A glutamate on one strand of the target, an SH3 domain-containing protein from Pseudomonadota, lay where all three CDRs of the starting nanobody met.

Target sequence: MKTISKLSIPLLIAMSGVVLAEADGPDYYRVHGVAENDVLNMRSEGHWRAGKVGEIPPGADCVRNLGCQGGLTMDEYMNLSKREQAAIQKKRPRWCLVEYQGTRGWVSGRYLAEGSCNR

Starting nanobody: QWQLVESGGGLVQAGGSLRLSCTASGFTLSRYAMAWYRQTAGNEREWVAFIRISGKAFYAKSVKGRFTISRDNAKNTVYLQMNSLKPEDTAVYYCATVISPRYPDDADHWGQGTPVTVSS

Predicted structure:
């Protein structure tokens, strides 16, 4: 494998520029829908059984988007009914790789809203 | 309370232009992605344009190249510049906040709508 690690993006693809899985995603998320006395768990893989690697407090911003898997495609988002979309999300839940305060991990997309980072 | 108020609609000849405005009150618009939708009688609202917090914009195929969404955070306002208007662009236009794009409960607050009529 000559160069693939240098193309570098987390989930990788063979080439320069990387980015393609989230070309239409936001740069940052904000944590949404997490109770005040709870946290958003960060995990080693994009599923609920994966080991916990970190936490993000409720309402936190500056949650950097590094790419998502699962969830609706853009076509499904634009063209299916709300009910059909919900069924797809249940079958293929959205998981996103994020970076928060120097830690990278997978979080459930259910708890991510568009956000910003003004640091 | 959160409000979104659209304005700028009206009657225009085909080939003409309109600029719609959507002004938020009761919340800071710059914290949200925003969208324009439109609706004709008897149909569901259809997606027109979407702008992220970052300012990155996306368009439905039917309007790409003719419509431009933008935001002015100092005025708490999002705009839709509509050029080269066609009769099929006739609709009521709504702005909305978008919480979680590509998730089922993506739009949360809606304006009351502003009608646009494009005559041939």
């Amino acid at each position: 494998m000559k160069t693939i690690s240098k193309l570098s993006i987390p989930l990788l693809i063979a080439m320069s520029g990387v980015v393609l899985a989230e070309a239409d995603g936001p740069d940052y998320y904000r944590v949404h829908g997490v109770a005040e006395n709870d946290v958003l768990n960060m995990r080693s893989e994009g599923h609920w059984r994966a080991g916990k690697v970190g936490e993000i407090p409720p309402g936190a911003d500056c949650v950097r988007n590094l790419g998502c898997q699962g969830g609706l495609t853009m076509d499904e988002y634009m063209n299916l009914s709300k009910r059909e979309q919900a069924a797809i999300q249940k079958k293929r839940p959205r998981w996103c790789l994020v970076e928060y305060q120097g830690t990278r991990g997978w979080v459930s997309g259910r708890y991510l809203a568009e956000g910003s980072c003004n640091r | 309370q959160w409000q979104l108020v659209e304005s700028g609609g009206g009657l225009v000849q085909a080939g003409g232009s309109l600029r719609l405005s959507c002004t938020a009150s009761g919340f800071t618009l710059s914290r949200y992605a925003m969208a324009w939708y439109r609706q004709t009688a008897g149909n569901e609202r259809e997606w027109v344009a979407f702008i992220r917090i970052s300012g990155k914009a996306f368009y439905a195929k039917s309007v790409k190249g003719r419509f431009t969404i933008s935001r002015d955070n100092a005025k708490n306002t999002v705009y839709l510049q509509m050029n080269s208007l066609k009769p099929e662009d006739t609709a009521v236009y709504y702005c909305a906040t978008v919480i979680s794009p590509r998730y089922p409960d993506d739009a949360d607050h809606w304006g009351q709508g502003t009608p646009v009529t494009v005559s041939s």

That glutamate was E114, with both chains numbered sequentially rather than by an antibody scheme. Binder R52 formed a salt bridge with it, I99 paired with its backbone, and A33, I53 and P101 rested against it. All structures and outcomes here were computed, so each verdict reflects a predicted interface rather than a measured affinity. Each trial was compared with the parent sequence, meaning the best design up to that point.

## Trial 1: S100L

Relative to the parent sequence, S100L left predicted affinity about level. The CDR3 serine had only grazed target L112, whereas leucine leaned on target R94 and hydrogen-bonded through its backbone to target Y77. Binder F58 lost touch with target D24, perhaps offsetting those gains, and serine stayed.

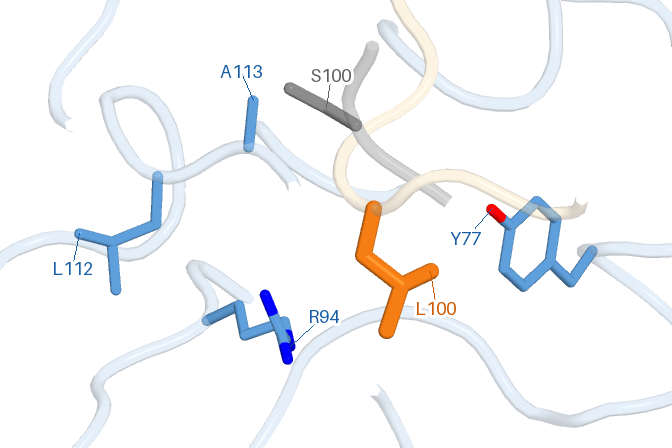
S100L, with the old side chain in gray, the new one in orange, and target Y77, R94, L112 and A113 in blue. In every panel, a dashed line is a polar contact in that particular model; only those that persist from model to model count as bonds in the text.

## Trial 2: R102L

Under R102L, the modelled interface became neither stronger nor weaker. This CDR3 arginine had formed a salt bridge with target E22 but also sat near the positive target R94. Leucine kept the R94 packing and removed both attraction and repulsion, plausibly an even trade. It was not retained.

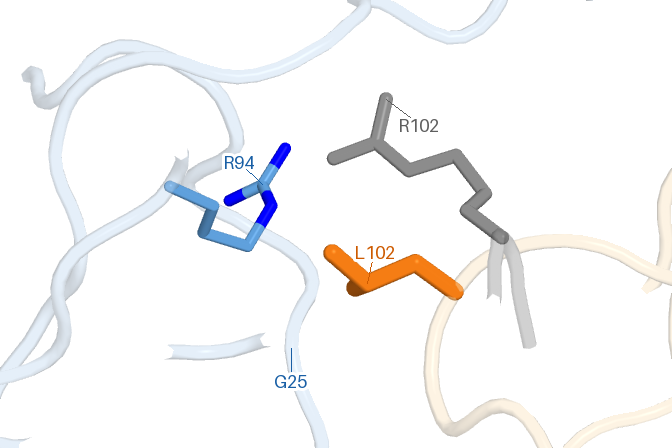
R102L near target G25 and R94, with the old binder laid onto the new pose.

## Trial 3: P101K

With P101K, the nanobody was predicted to bind worse. The CDR3 proline had rested against target E114, and the lysine variant could not be placed reliably. Proline's hold on the loop shape may have mattered more than a positive charge near the glutamate.

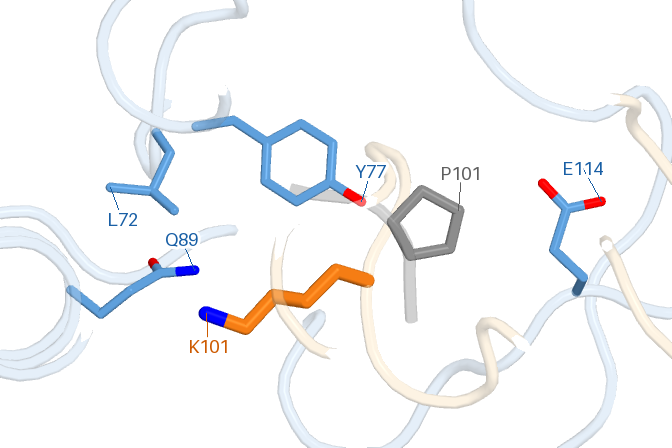
P101K laid onto the earlier pose, with target L72, Y77, Q89 and E114.

## Trial 4: Y103Q

Y103Q kept computed affinity near that of the parent sequence, which stayed in place. In CDR3, tyrosine's packing against target Q89 gave way to a hydrogen bond with the same residue, apparently a fair exchange.

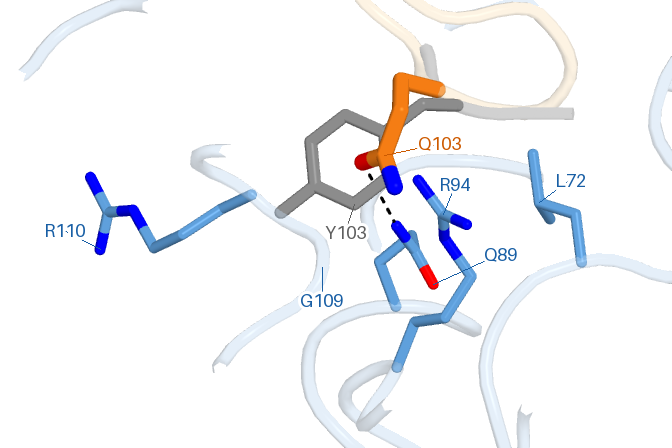
Y103Q among target L72, Q89, R94, G109 and R110.

## Trial 5: Y103H

Under Y103H, the predicted interface was about as strong as before. Histidine lay against target R110 instead of Q89. In this background the position seemed to accept different polar side chains, and tyrosine remained.

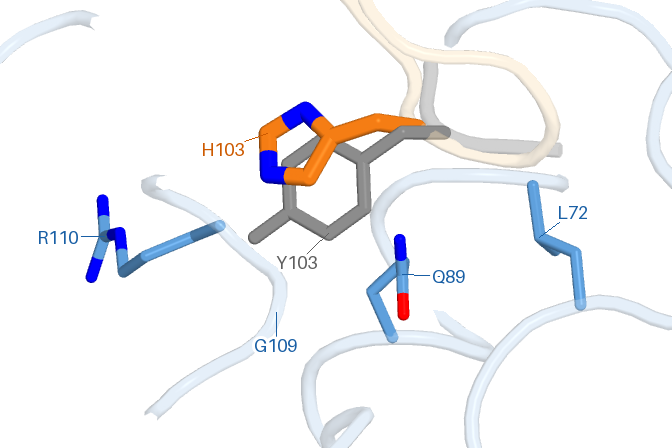
Y103H beside target L72, Q89, G109 and R110.

## Trial 6: R31P

With R31P, binding was expected to be worse. The CDR1 arginine had no consistent target contact, yet the variant lacked a dependable pose. Lost contacts did not explain this, though proline might have distorted the loop.

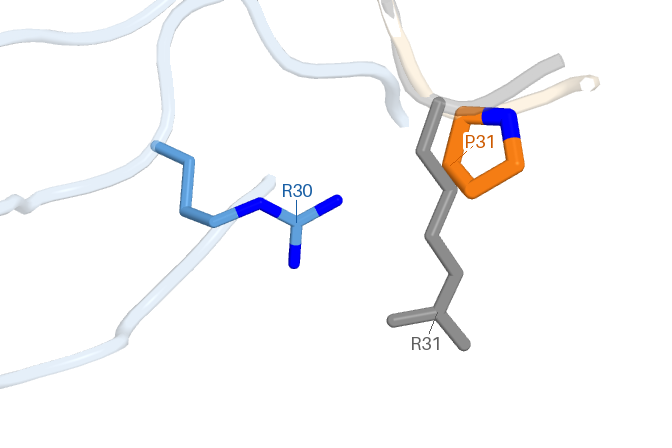
R31P next to target R30.

## Trial 7: I99T

I99T held predicted affinity at about baseline and was not kept. The CDR3 isoleucine had touched target H32 and made a backbone hydrogen bond with target E114, while threonine merely brushed E114. The contacts did not explain why these losses cost so little.

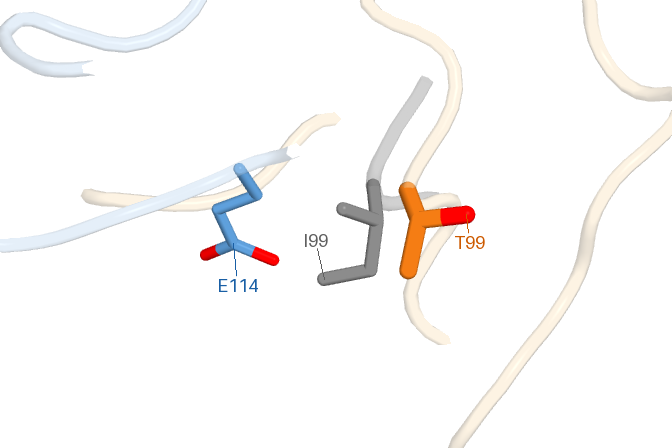
I99T at target E114, with the old binder superposed on the new pose.

## Trial 8: R52H

Under R52H, the modelled interface became much stronger. Like arginine, the CDR2 histidine hydrogen-bonded to the target's D24 backbone and packed against its G25, P26 and E114. A hydrogen bond replaced the E114 salt bridge, and binder R102 gained contact with target T73. The compact ring may have fitted better, although such similar contacts hardly explained so large a gain. This variant became the parent sequence.

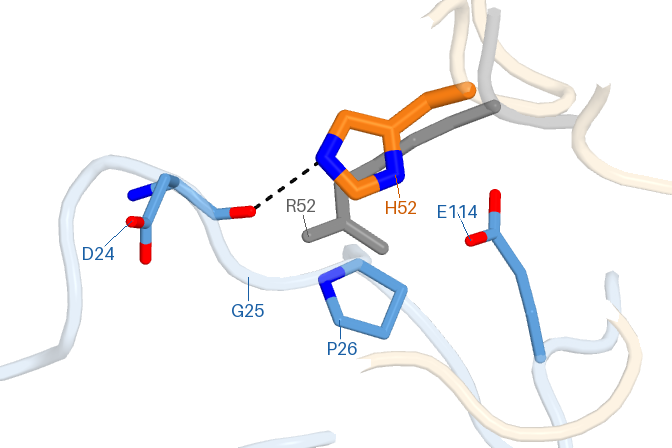
R52H with target D24, G25, P26 and E114.

## Trial 9: S100M

With S100M, the nanobody was predicted to bind far worse. In the new parent sequence, serine hydrogen-bonded to the backbone of target L112. Methionine's side chain cannot donate such a bond, and no reliable pose emerged. Since leucine had been tolerated earlier, the cost may have depended on that bond being present.

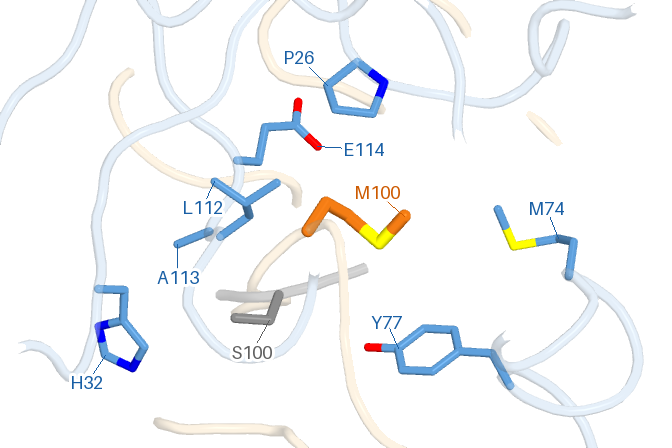
S100M overlaid on the earlier pose, with target residues including Y77, L112, A113 and E114.

## Trial 10: H52R/S100N

Against the parent sequence, H52R/S100N raised predicted affinity, and both substitutions were carried forward. Arginine restored the salt bridge to target E114. Asparagine packed against target L112 and hydrogen-bonded to the target backbone at G109, R110 and L112, where serine had reached only L112.

Because H52R was a reversion, this design differed from the start by S100N alone, which isolated asparagine's benefit in that background. Its amide, with more reach and more bonding groups than a hydroxyl, probably suited the exposed backbone. H52 was never tested alongside N100.

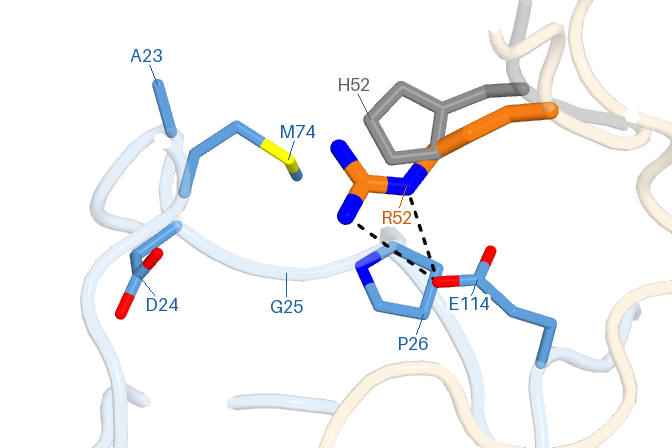
H52R with target A23, D24, G25, P26, M74 and E114.

## Trial 11: Y103L

Under Y103L, the computed interface became much weaker. Leucine still touched target R110, as tyrosine had, but binder N100 lost its bonds to target G109 and R110. Position 103 had seemed permissive alongside S100, whereas its ring may now have been helping to seat the asparagine.

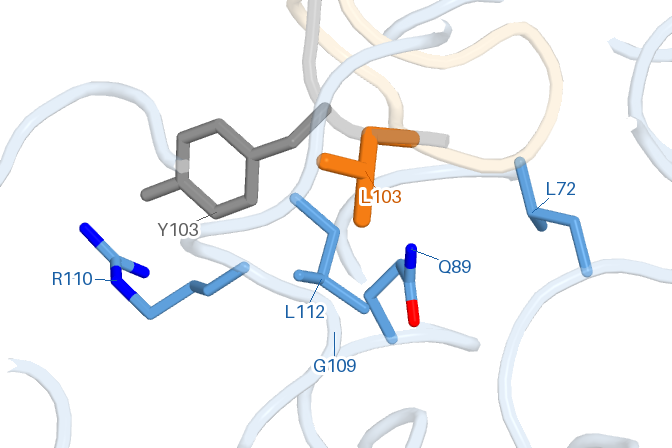
Y103L among target L72, Q89, G109, R110 and L112.

## Trial 12: R52Y/D105Y

With R52Y/D105Y, binding was expected to be far worse. Y52 still met target E114 but gave up the salt bridge and the packing against target G25 and P26. In CDR3, Y105 traded aspartate's hydrogen bond to target H32 for packing there and a bond to the target R110 backbone. Binder I99 also lost its backbone pairing with E114. Neither substitution could be blamed alone.

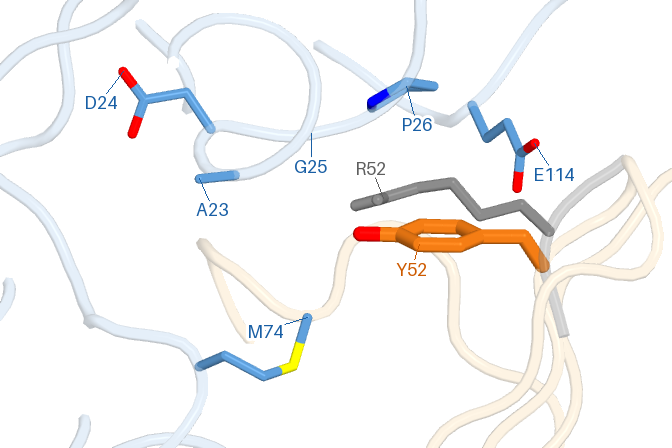
R52Y near target D24, G25, P26 and E114.

## Trial 13: R52N

R52N sharply lowered predicted affinity from that of the parent sequence. Asparagine scarcely reached target E114, and both the salt bridge and the packing against target G25 and P26 disappeared. Histidine had done well without a salt bridge, so failure to span this patch was a likelier cause than charge alone.

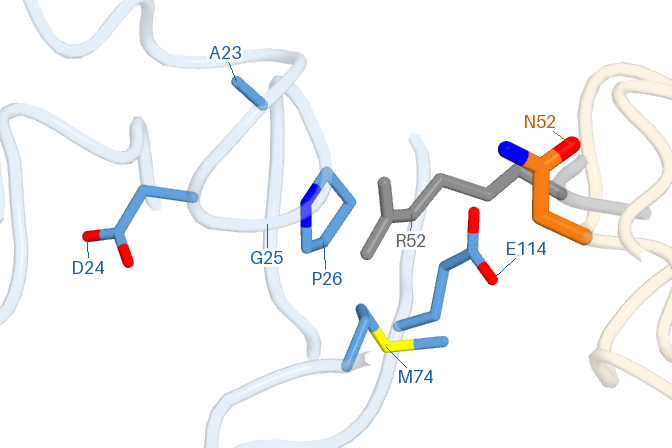
R52N beside target D24, G25, P26 and E114.

## Trial 14: Y32Q/N100W

Under Y32Q/N100W, the modelled interface weakened greatly, with no trustworthy pose. Y32 in CDR1 had only skimmed target R30, while N100 had been bonded to the target backbone. A bulky indole was unlikely to reproduce those bonds, but the effects of the two substitutions were not separated.

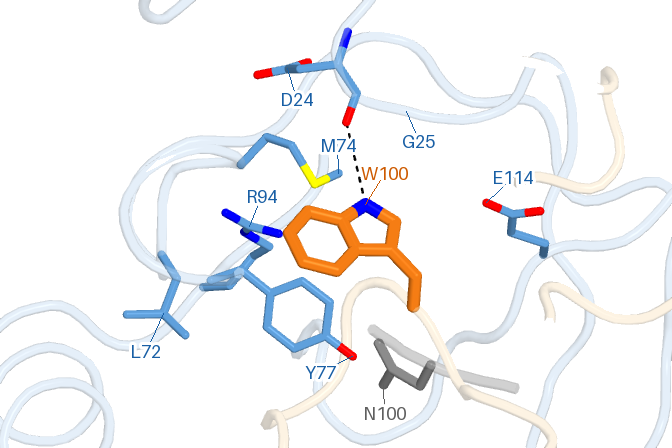
N100W with target residues including L72, M74, Y77, R94 and E114.

## Trial 15: F50K

With F50K, the nanobody was predicted to bind much worse and could not be positioned with confidence. The CDR2 phenylalanine had lain against target M74 and E114. Lysine might have complemented the glutamate, but it probably sacrificed nonpolar packing against the methionine and put a charge in a sheltered spot.

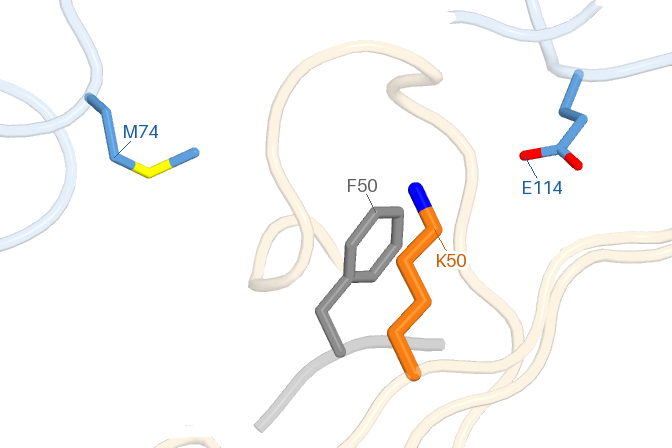
F50K alongside target M74 and E114.

## Trial 16: N100Y/P104L

Compared with the parent sequence, N100Y/P104L greatly reduced computed affinity, and no convincing pose was found. The pair removed both the amide that bonded to target G109, R110 and L112 and a CDR3 proline resting on target Y77. Lost hydrogen bonds, added bulk or a looser loop could each have contributed.

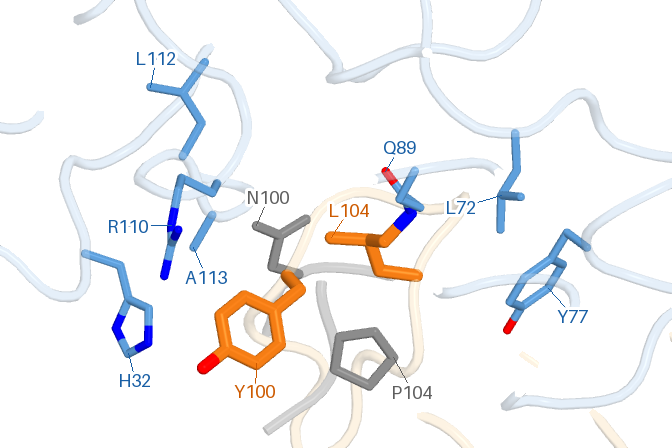
N100Y/P104L with target residues including L72, Y77, R110 and L112.

## Trial 17: Y103D

Under Y103D, the predicted interface became far weaker. Despite its opposite charge, aspartate made only glancing contact with target R110, where tyrosine had packed. Binder N100 also lost its bond to target G109 and its packing against target L112. As with leucine, this suggested that the ring supported the asparagine's placement.

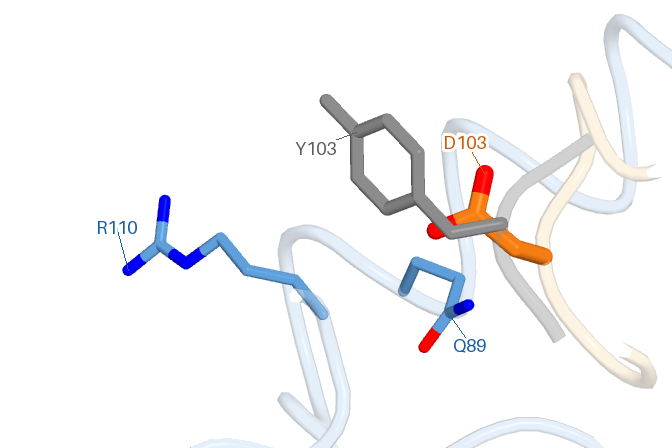
Y103D near target Q89 and R110.

## Trial 18: Y59L

With Y59L, the nanobody was expected to bind better, and the substitution was kept. Neither residue at this CDR2 position touched the target consistently, so direct contacts did not explain the gain. An indirect effect on neighbouring binder residues was possible.

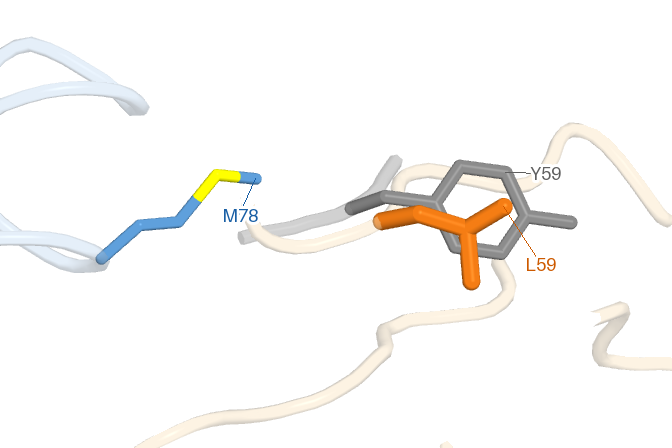
Y59L with target M78.

## The final design

The best design carried Y59L/S100N relative to the start. Its predicted binding was far better, and its interface was modelled with confidence.

Final sequence: QWQLVESGGGLVQAGGSLRLSCTASGFTLSRYAMAWYRQTAGNEREWVAFIRISGKAFLAKSVKGRFTISRDNAKNTVYLQMNSLKPEDTAVYYCATVINPRYPDDADHWGQGTPVTVSS

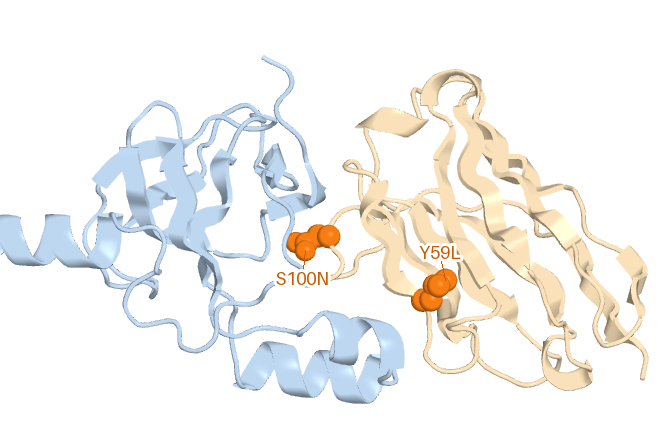
The whole final complex, with the target in pale blue, the binder in pale orange, and the Y59L and S100N side chains as orange spheres.

## What this target wanted

The predictions favored asparagine at binder position 100, bonded to the target backbone at G109, R110 and L112. Alongside it they favored tyrosine at 103, which finished against target Q89, R94, G109 and R110. Position 52 did best with a side chain that covered target G25 and P26 while making a polar contact with E114: arginine in the final design, or histidine in the S100 background.

Around these polar contacts, binder F50 and P101 packed against target M74, V98, P101 and P104 against target Y77, and W47 and F58 against target M78. Leucine was preferred to tyrosine at binder position 59 for unclear reasons, while I99 and R102 each tolerated the one replacement tried.

The predictions argued against lysine at binder position 50 or 101, proline at 31, asparagine at 52, methionine at 100, and leucine or aspartate at 103. Large aromatics at 52 or 100 also fared badly, though only paired substitutions tested them. Placing an opposite charge near target E114 or R110 did not pay off when it replaced a ring that already packed there.